# Mutating an antibody Fv against a Streptomycetaceae excisionase

Target excisionase: MPKKPTQHEYLTLNEVLAETRISRSAFYRMRAKGLAPELVPLPSGHLRCTRAALDAWWAARGTTAA

Starting Fv, with heavy (HC) and light (LC) chains each numbered sequentially: VH: QVQLVQSGAEVRKPGASVKVSCKASGDSFKNHYYSWVRQAPGQGLEWMGGIEPLFGETNYAQAFQGRVTITANESTSTAYMELSSLRSEDTAIYYCAREEDVTTGDEYWGAGTLVTVSS VL: DIQMTQSPSTLSASIGDRVTITCRASEGIKSFLAWYQQKPGKAPKLLIYKASTLQSGAPSRFSGSGSGTDFTLTISSLQPDDFATYYCQQLLDSPYTFGGGTKLEIK

The predicted pose of the binder on its target:
């Protein structure tokens, strides 16, 4: 049960969307193609993204001129 | 202008199921998250679950897990909520709602569907 | 699940009063919080999102503040149209739970 993850160690879906500025529908489209940050279920069933997974995702995108 | 039009009031007996519809108009249906929120008489708002219609990804509140099914039909721009094994405590107004953007809350709401469960 | 506790449950106030309503989350939710207004027989109406951003079309007398666990909704000078029930909702993680509501009544 993720009672005490810090926000920067574990991110919720909504935190990922807010931080990346990806819309919810775009995120799911990307996830279907294997191109989204990885989300894993906790024992509670809640989906989370580690900071490491998000950092890896940014690295895989390369630094775009964004 | 975005509008969410819900199906009409329903009366059911305990143990039955009910399916409420929510038709969206005004812009793209599949690009937005739709939530179902209920309100029992004299009570507060209770989030039940939601759906992202493009891929059918759903979330459910634990209180309703196993009894609620939320679906969407892209061709008719309609979301559905089905609640099974009804009890008198399920008598409530059932709202559909839609976010405009991530974390903005629900800007658009249907007028609500009264579901009455009585013997 | 993240629990949202609103206080007070009922508040009596007069036109022109400054009114504050509070909402507390059981764990930190950053600024992932929305406020809604609901009048009898009507659907809720979004007033504030991201804790402090006023929704387009909402009157400027409404403001929100807070982050983390403690949040407030403030009405700077109460108007007749403001007598309603107010709800907070956390948007950090599903289930996206609501507070219990605060009914604002005319004194």
């Amino acid at each position: 049960m993720p009672k005490k993850p810090t926000q920067h160690e574990y991110l919720t879906l909504n935190e990922v969307l807010a931080e990346t500025r990806i819309s919810r529908s775009a995120f799911y489209r990307m996830r279907a193609k294997g191109l989204a940050p990885e989300l894993v279920p906790l024992p509670s069933g809640h989906l989370r993204c580690t900071r490491a997974a998000l950092d890896a995702w940014w690295a895989a995108r390369g630094t775009t001129a964004a | 202008q975005v509008q969410l039009v819900q199906s009409g009031a329903e009366v059911r007996k305990p143990g039955a199921s009910v399916k409420v519809s929510c038709k969206a108009s005004g812009d793209s249906f599949k690009n937005h998250y739709y939530s179902w929120v209920r309100q029992a008489p004299g009570q507060g708002l209770e989030w039940m679950g939601g759906i992202e219609p493009l891929f059918g990804e759903t979330n459910y509140a634990q209180a309703f897990q196993g009894r609620v099914t939320i679906t969407a039909n892209e061709s008719t721009s309609t979301a559905y909520m089905e609640l099974s094994s009804l009890r008198s405590e399920d008598t409530a107004i059932y709202y559909c709602a839609r976010e405009e953007d991530v974390t903005t809350g629900d800007e658009y709401w249907g007028a609500g569907t009264l579901v009455t469960v009585s013997s | 699940d993240i629990q949202m506790t609103q206080s007070p449950s009922t508040l009596s106030a007069s036109i022109g009063d400054r009114v504050t309503i509070t909402c507390r989350a059981s764990e930190g939710i950053k600024s992932f919080l929305a406020w809604y207004q609901q009048k009898p027989g009507k659907a809720p109406k979004l007033l504030i999102y991201k804790a402090s951003t006023l929704q387009s079309g909402a009157p400027s007398r409404f403001s929100g503040s807070g982050s983390g666990t403690d949040f407030t909704l403030t009405i700077s000078s109460l108007q007749p149209d403001d007598f309603a029930t107010y709800y907070c909702q956390q948007l950090l993680d599903s289930p996206y739970t609501f507070g219990g509501g605060t009914k604002l009544e005319i004194k």

All structures and binding effects described here were predicted by computation, and none was measured.

Mutant 1. With HC N31D and LC P95D, the Fv was predicted to bind the target better than its parent, the best design so far. HC N31 had only grazed target S25 and R29, whereas D31 formed a salt bridge with R29. LC position 95 made no steady contact either way, so the new charge pair was the likelier cause, though it was not tested alone. Both mutations were kept.

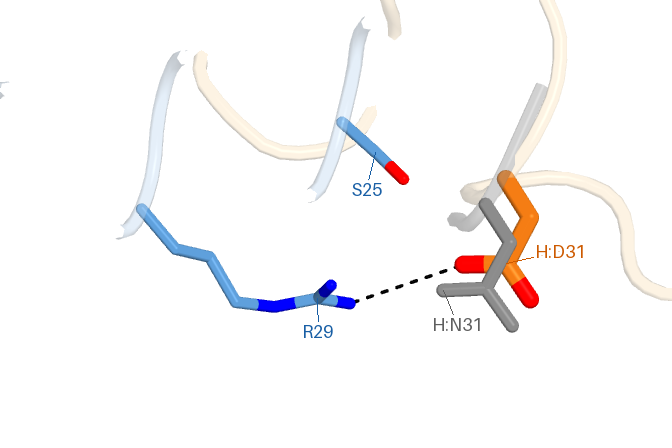
HC N31D near target S25 and R29, with the old side chain gray, the new one orange and target residues blue. Here and below, any dashes link polar atoms that lie close in one sampled model; the discussion ignores those that don't recur across predictions.

Mutant 2. After LC K30R, F32Y and Y96R, predicted binding was far worse than the parent's. LC K30 had paired with target E15, F32 had rested against N14, E15 and A18, and Y96 had hydrogen-bonded to N14. The mutant could not be placed reliably on the target, leaving no new contacts to inspect, and it was discarded.

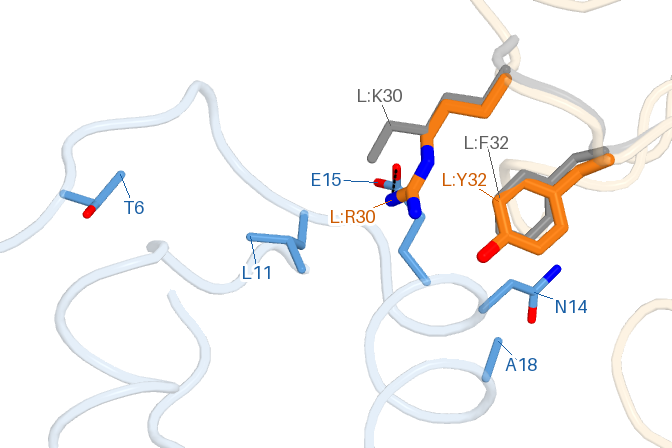
LC F32Y and K30R with target T6, L11, N14, E15 and A18.

Mutant 3. The model suggested that HC E52M with LC S94Y enhanced recognition of the target. HC M52 kept the glutamate's contacts with target R24 and Y28 and added S25, perhaps because a flexible, nonpolar chain fitted this surface. LC S94 had scarcely reached target H46. Y94 lay against it, made a backbone hydrogen bond to it, and also bonded to the backbone of G45. Either site could have helped, and both mutations carried forward.

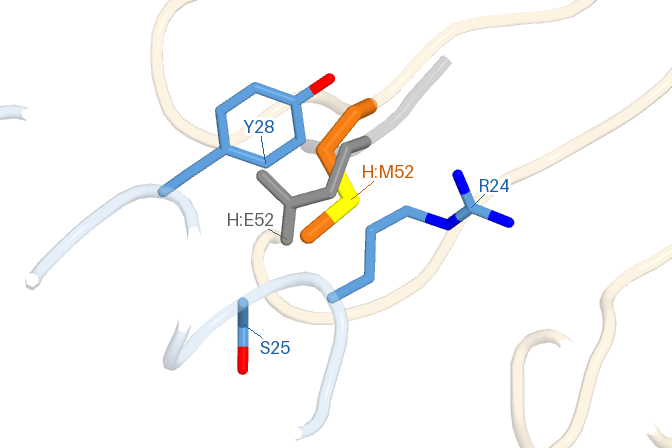
HC E52M with target R24, S25 and Y28.

Mutant 4. In simulations, the HC V102Y and G105Y mutant was predicted to bind less favorably than the parent. HC V102 had nestled against target N14, L17 and R24, while the larger tyrosine lay against S23 in a shifted pose. HC position 105 made no steady contact. HC T104 gained contact with R24, but LC Y94 lost its backbone hydrogen bond to H46, which may have been the cost of the shift. The parent stayed.

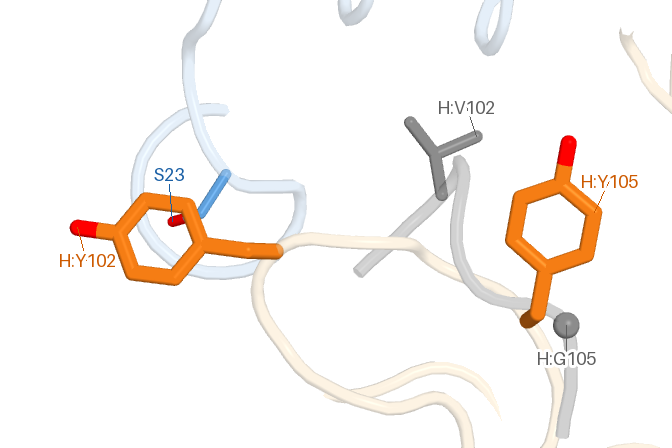
HC V102Y and G105Y with target S23, the old binder superimposed on the new pose.

Mutant 5. HC Y33D with E99D was likely a large setback. HC Y33 had leaned on target R24 while E99 formed a salt bridge with it. D33 now supplied a salt bridge, but the ring was gone, and D99, one carbon shorter than glutamate, hardly reached R24. The arginine seemed to need shape and reach as well as opposite charge. Neither mutation was kept.

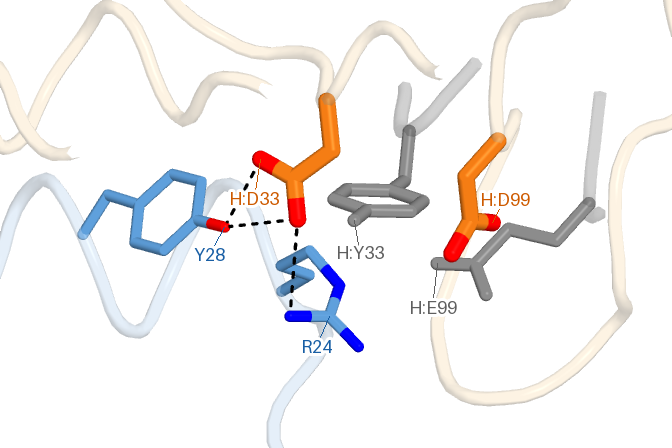
HC Y33D and E99D with target R24 and Y28.

Mutant 6. The mutant carrying HC V102Y and LC F32L was predicted to be a far worse binder than the parent. Both original residues had touched target N14, with HC V102 also covering L17 and R24, and LC F32 covering E15 and A18. No dependable pose emerged. Since V102Y had still allowed a pose in mutant 4, losing the flat F32 ring was a plausible culprit. The pair was dropped.

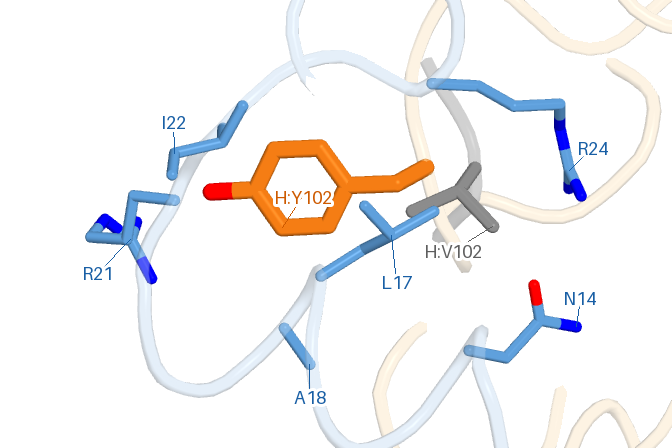
HC V102Y with target N14, L17, A18, R21, I22 and R24.

Mutant 7. Modelled binding after HC G56S, D101T and V102Y was worse than the parent's. HC S56 made no steady contact, T101 brushed target S23 and R24, and Y102 again traded the valine's contacts for S23. HC L54 left target R29, and LC Y94 lost its backbone bond to H46. These losses away from the mutated sites may explain the decline. The parent was retained.

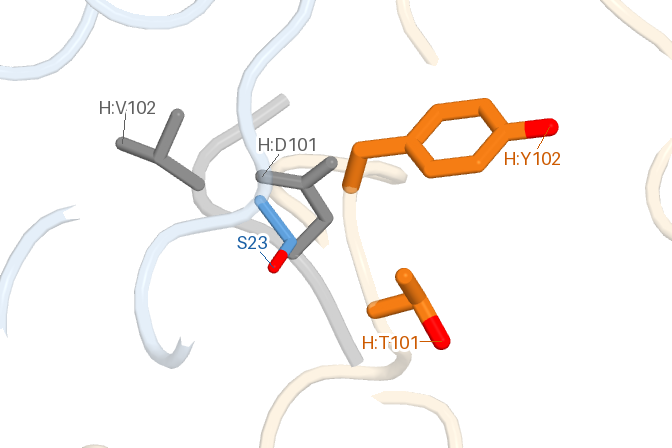
HC V102Y and D101T with target S23, the old binder superimposed on the new pose.

Mutant 8. The model suggested that HC V102G with LC L91W and D93R severely hindered recognition. Glycine removed the side chain that had touched target N14, L17 and R24. Tryptophan added bulk where the LC L91 backbone had bonded to N14, and arginine reversed the charge that had paired LC D93 with target R48. Any of these could explain why no reliable pose was found. All were rejected.

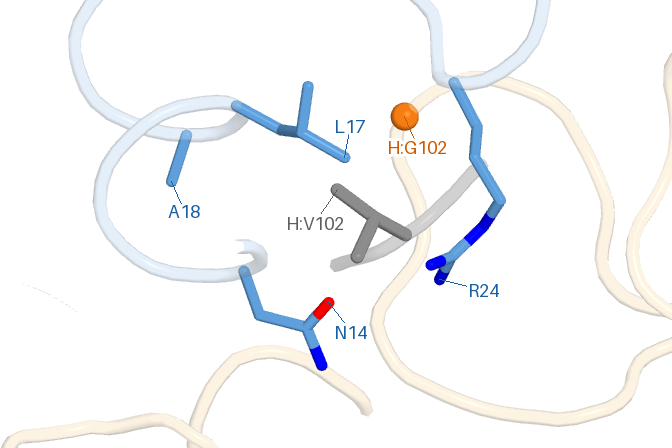
HC V102G with target N14, L17, A18 and R24, the mutant superimposed on the parent's pose.

Mutant 9. In simulations, the Fv with HC P53A, D101T, V102Y and G105Y was predicted to bind more favorably than the parent. HC A53, Y102 and Y105 made no steady contacts, and T101 only skimmed target S23 and R24. Elsewhere, HC E57 gained a hydrogen bond to target Y28. The contacts explained little, although removing the proline may have let the second HC loop settle differently. Three of these mutations had appeared in mutants predicted to be weaker, so context evidently mattered. All four entered the parent.

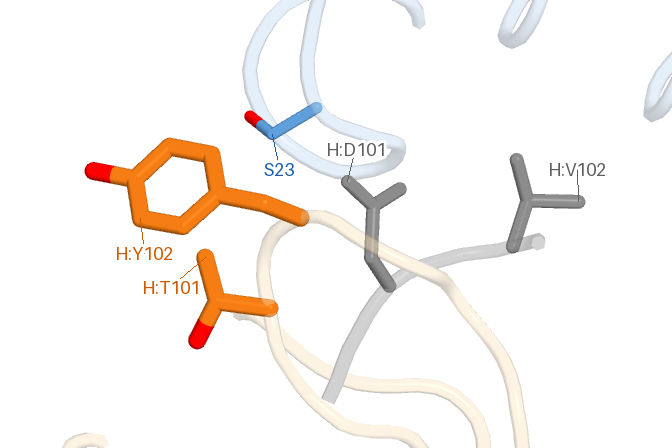
HC V102Y and D101T with target S23, the old binder superimposed on the new pose.

Mutant 10. HC T101F with LC Y96W was likely a major step backward. HC T101 had sat at the edge of target S23 and R24, and LC Y96 had hydrogen-bonded to N14. Both replacements were bulkier, and tryptophan lacks tyrosine's hydroxyl. Crowding or a lost bond was possible, but without a trustworthy pose neither could be confirmed. The parent stood.

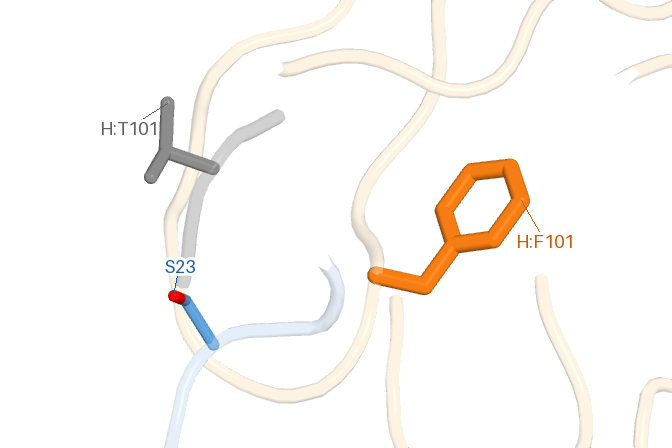
HC T101F with target S23, the mutant superimposed on the parent's pose.

Mutant 11. Against the target, the HC M52E, T101N and Y105G mutant was predicted to bind far worse than the parent. HC M52 had spanned target R24, S25 and Y28, but the restored glutamate touched only Y28. HC N101 and G105 made no steady contacts, and E57 lost its bond to Y28. This agreed with mutant 3 in favoring methionine, without isolating it. None was adopted.

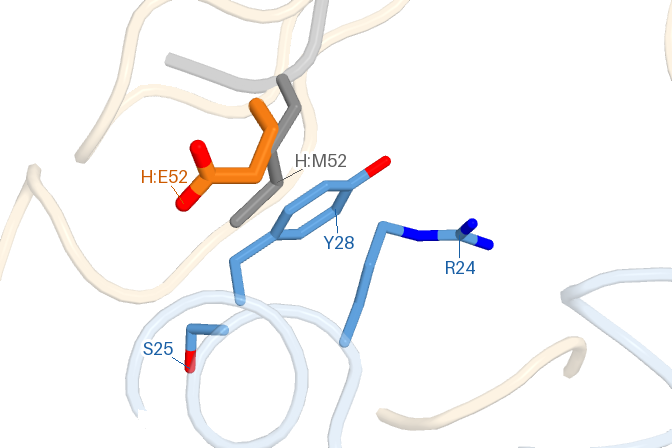
HC M52E with target R24, S25 and Y28.

Mutant 12. Computed binding after LC L91I, L92T and Y94F was worse than the parent's. The backbone hydrogen bonds to target N14, T12 and H46 all survived, so the loss probably lay in the side chains. LC T92 gave up the leucine's packing against T12 and E15, and F94, lacking a hydroxyl, lost the bond to target G45. The mutant was set aside.

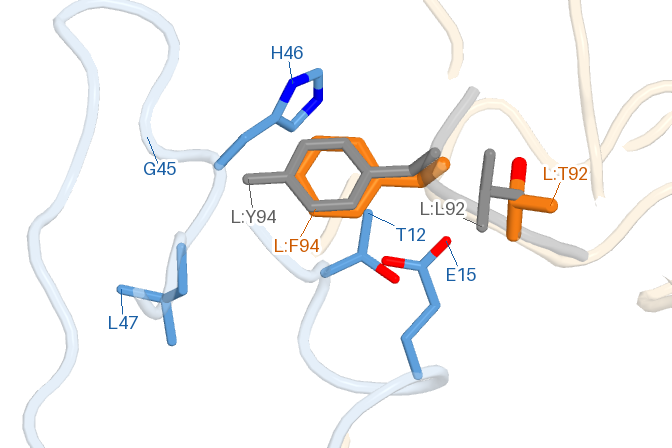
LC L92T and Y94F with target T12, E15, G45, H46 and L47.

Mutant 13. The model suggested that LC L92F, D95H and Y96R greatly impaired recognition. LC L92 had engaged target T12 and E15, D95 had grazed H46, and Y96 had bonded to N14. The pose became uncertain, as it had whenever Y96 was replaced. That pattern suggested the tyrosine mattered, although other mutations always accompanied its loss. The parent was unchanged.

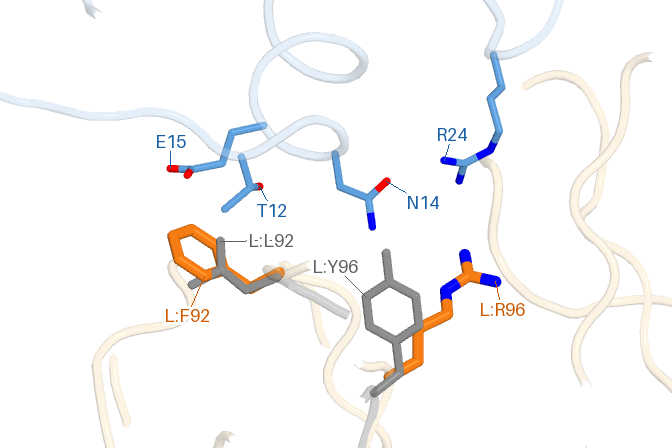
LC L92F and Y96R with target T12, N14, E15 and R24, the mutant superimposed on the parent's pose.

Mutant 14. In simulations, the HC Y33D and F55Y mutant was predicted to bind far less favorably than the parent. HC Y55 preserved the contacts with target Y28 and A32, while D33 touched R24 and added a salt bridge. However, HC M52 pulled away from R24 and S25, and D31 exchanged packing against S25 for a backbone hydrogen bond. Together with mutant 5, this suggested that the Y33 ring was worth more than another charge pair. Both mutations were dropped.

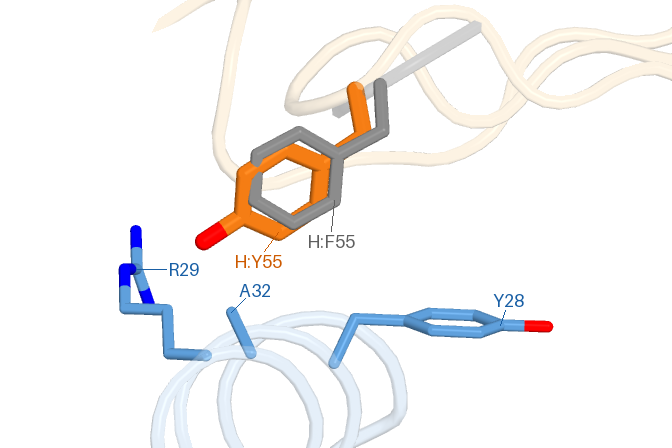
HC F55Y with target Y28, R29 and A32.

Mutant 15. HC E57I, T58A and D106F together were likely an improvement. HC I57 stayed against target Y28 but gave up the glutamate's hydrogen bond to it and a salt bridge with R31. HC F55 gained contact with target R29, while positions 58 and 106 made no steady contacts. Nonpolar packing around Y28 may have outweighed the polar bonds, which are often worth little when exposed to water. All three mutations carried forward.

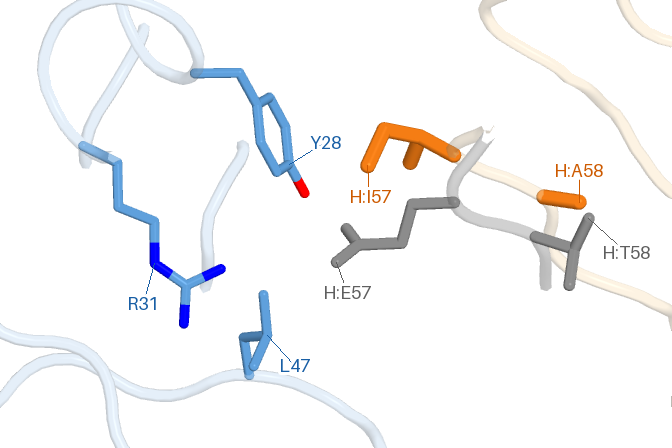
HC E57I and T58A with target Y28, R31 and L47.

Mutant 16. With HC D31L, I57L and T101L, the Fv was predicted to be a far worse binder than the parent. Leucine could not replace the salt bridge from HC D31 to target R29. It also reshaped the side chain facing Y28 and enlarged the one beside S23 and R24. The lost charge was a reasonable suspect, but no reliable pose was available to check. The parent stayed.

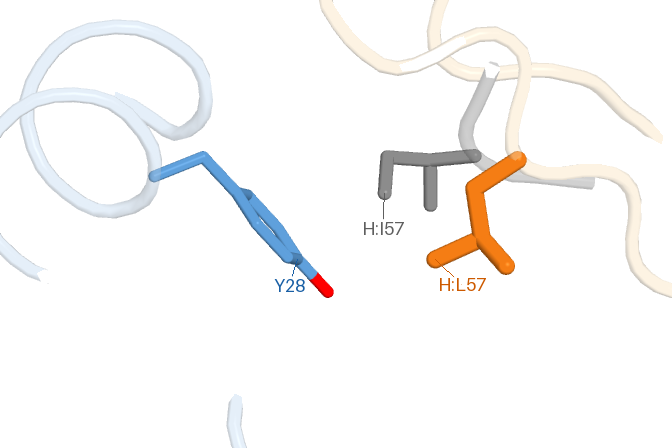
HC I57L with target Y28, the mutant superimposed on the parent's pose.

Mutant 17. Predicted binding after HC M52V with LC L92Y and Y94T was far worse than the parent's. The shorter HC V52 lost target S25, and LC T94 kept its backbone bond to H46 but no longer packed against it. HC L54 and F55 also lost S25 and A32, respectively. LC Y92 kept its contacts and added a hydrogen bond to E15, apparently too little to compensate. The mutant was rejected.

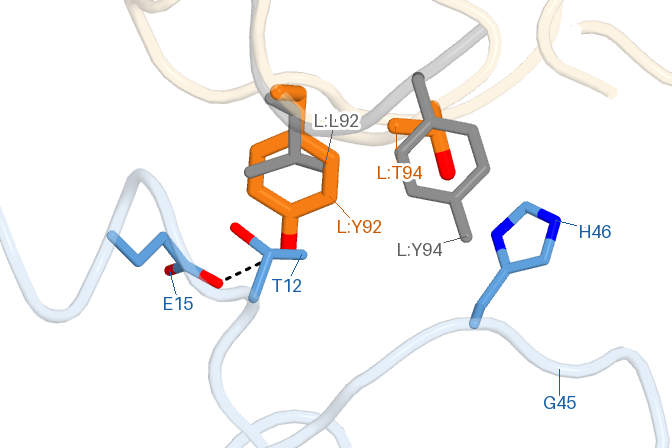
LC L92Y and Y94T with target T12, E15, G45 and H46.

The best design was mutant 15, which had a confidently modelled interface and was predicted to bind far better than the starting Fv. It carried HC N31D, E52M, P53A, E57I, T58A, D101T, V102Y, G105Y and D106F, plus LC S94Y and P95D.

Final sequence: VH: QVQLVQSGAEVRKPGASVKVSCKASGDSFKDHYYSWVRQAPGQGLEWMGGIMALFGIANYAQAFQGRVTITANESTSTAYMELSSLRSEDTAIYYCAREETYTTYFEYWGAGTLVTVSS VL: DIQMTQSPSTLSASIGDRVTITCRASEGIKSFLAWYQQKPGKAPKLLIYKASTLQSGAPSRFSGSGSGTDFTLTISSLQPDDFATYYCQQLLDYDYTFGGGTKLEIK

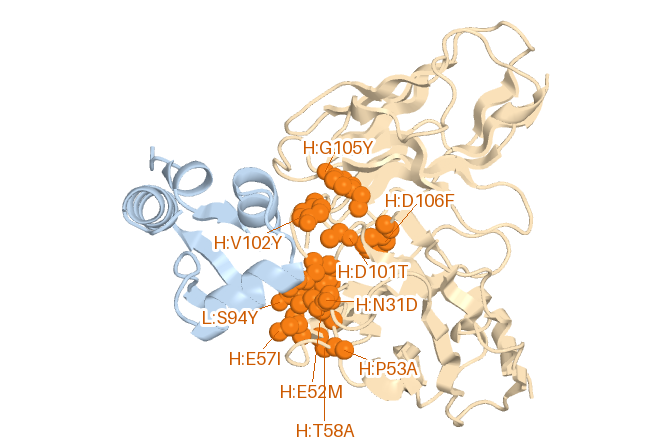
The final complex, with the target pale blue, the binder pale orange and side chains that differ from the start as orange spheres.

Because mutations always came in groups, preferences at single positions remained inferences. Along the target helix bearing R24, S25, Y28, R29 and A32, the predictions favored nonpolar packing from HC M52, L54, F55 and I57, flanked by acids: D31 for R29 and the longer E99 for R24. Target R24 also appeared to want an aromatic neighbor, HC Y33. HC Y102, which ended up against S23, was favored only in combination.

Around target T12, N14, E15 and A18, the predictions favored the original LC residues: a ring at F32, leucine at 92, hydrogen bonding from Y96, and backbone bonds from positions 91 and 92. LC K30 and D93 supplied opposite charges for target E15 and R48, while H46 suited a tyrosine at LC 94.

The predictions argued against trading the HC Y33 ring for an acid, shortening HC E99 or M52, removing the charges that faced R29 and R48, placing large hydrophobic residues at HC 101, and replacing LC F32 or Y96.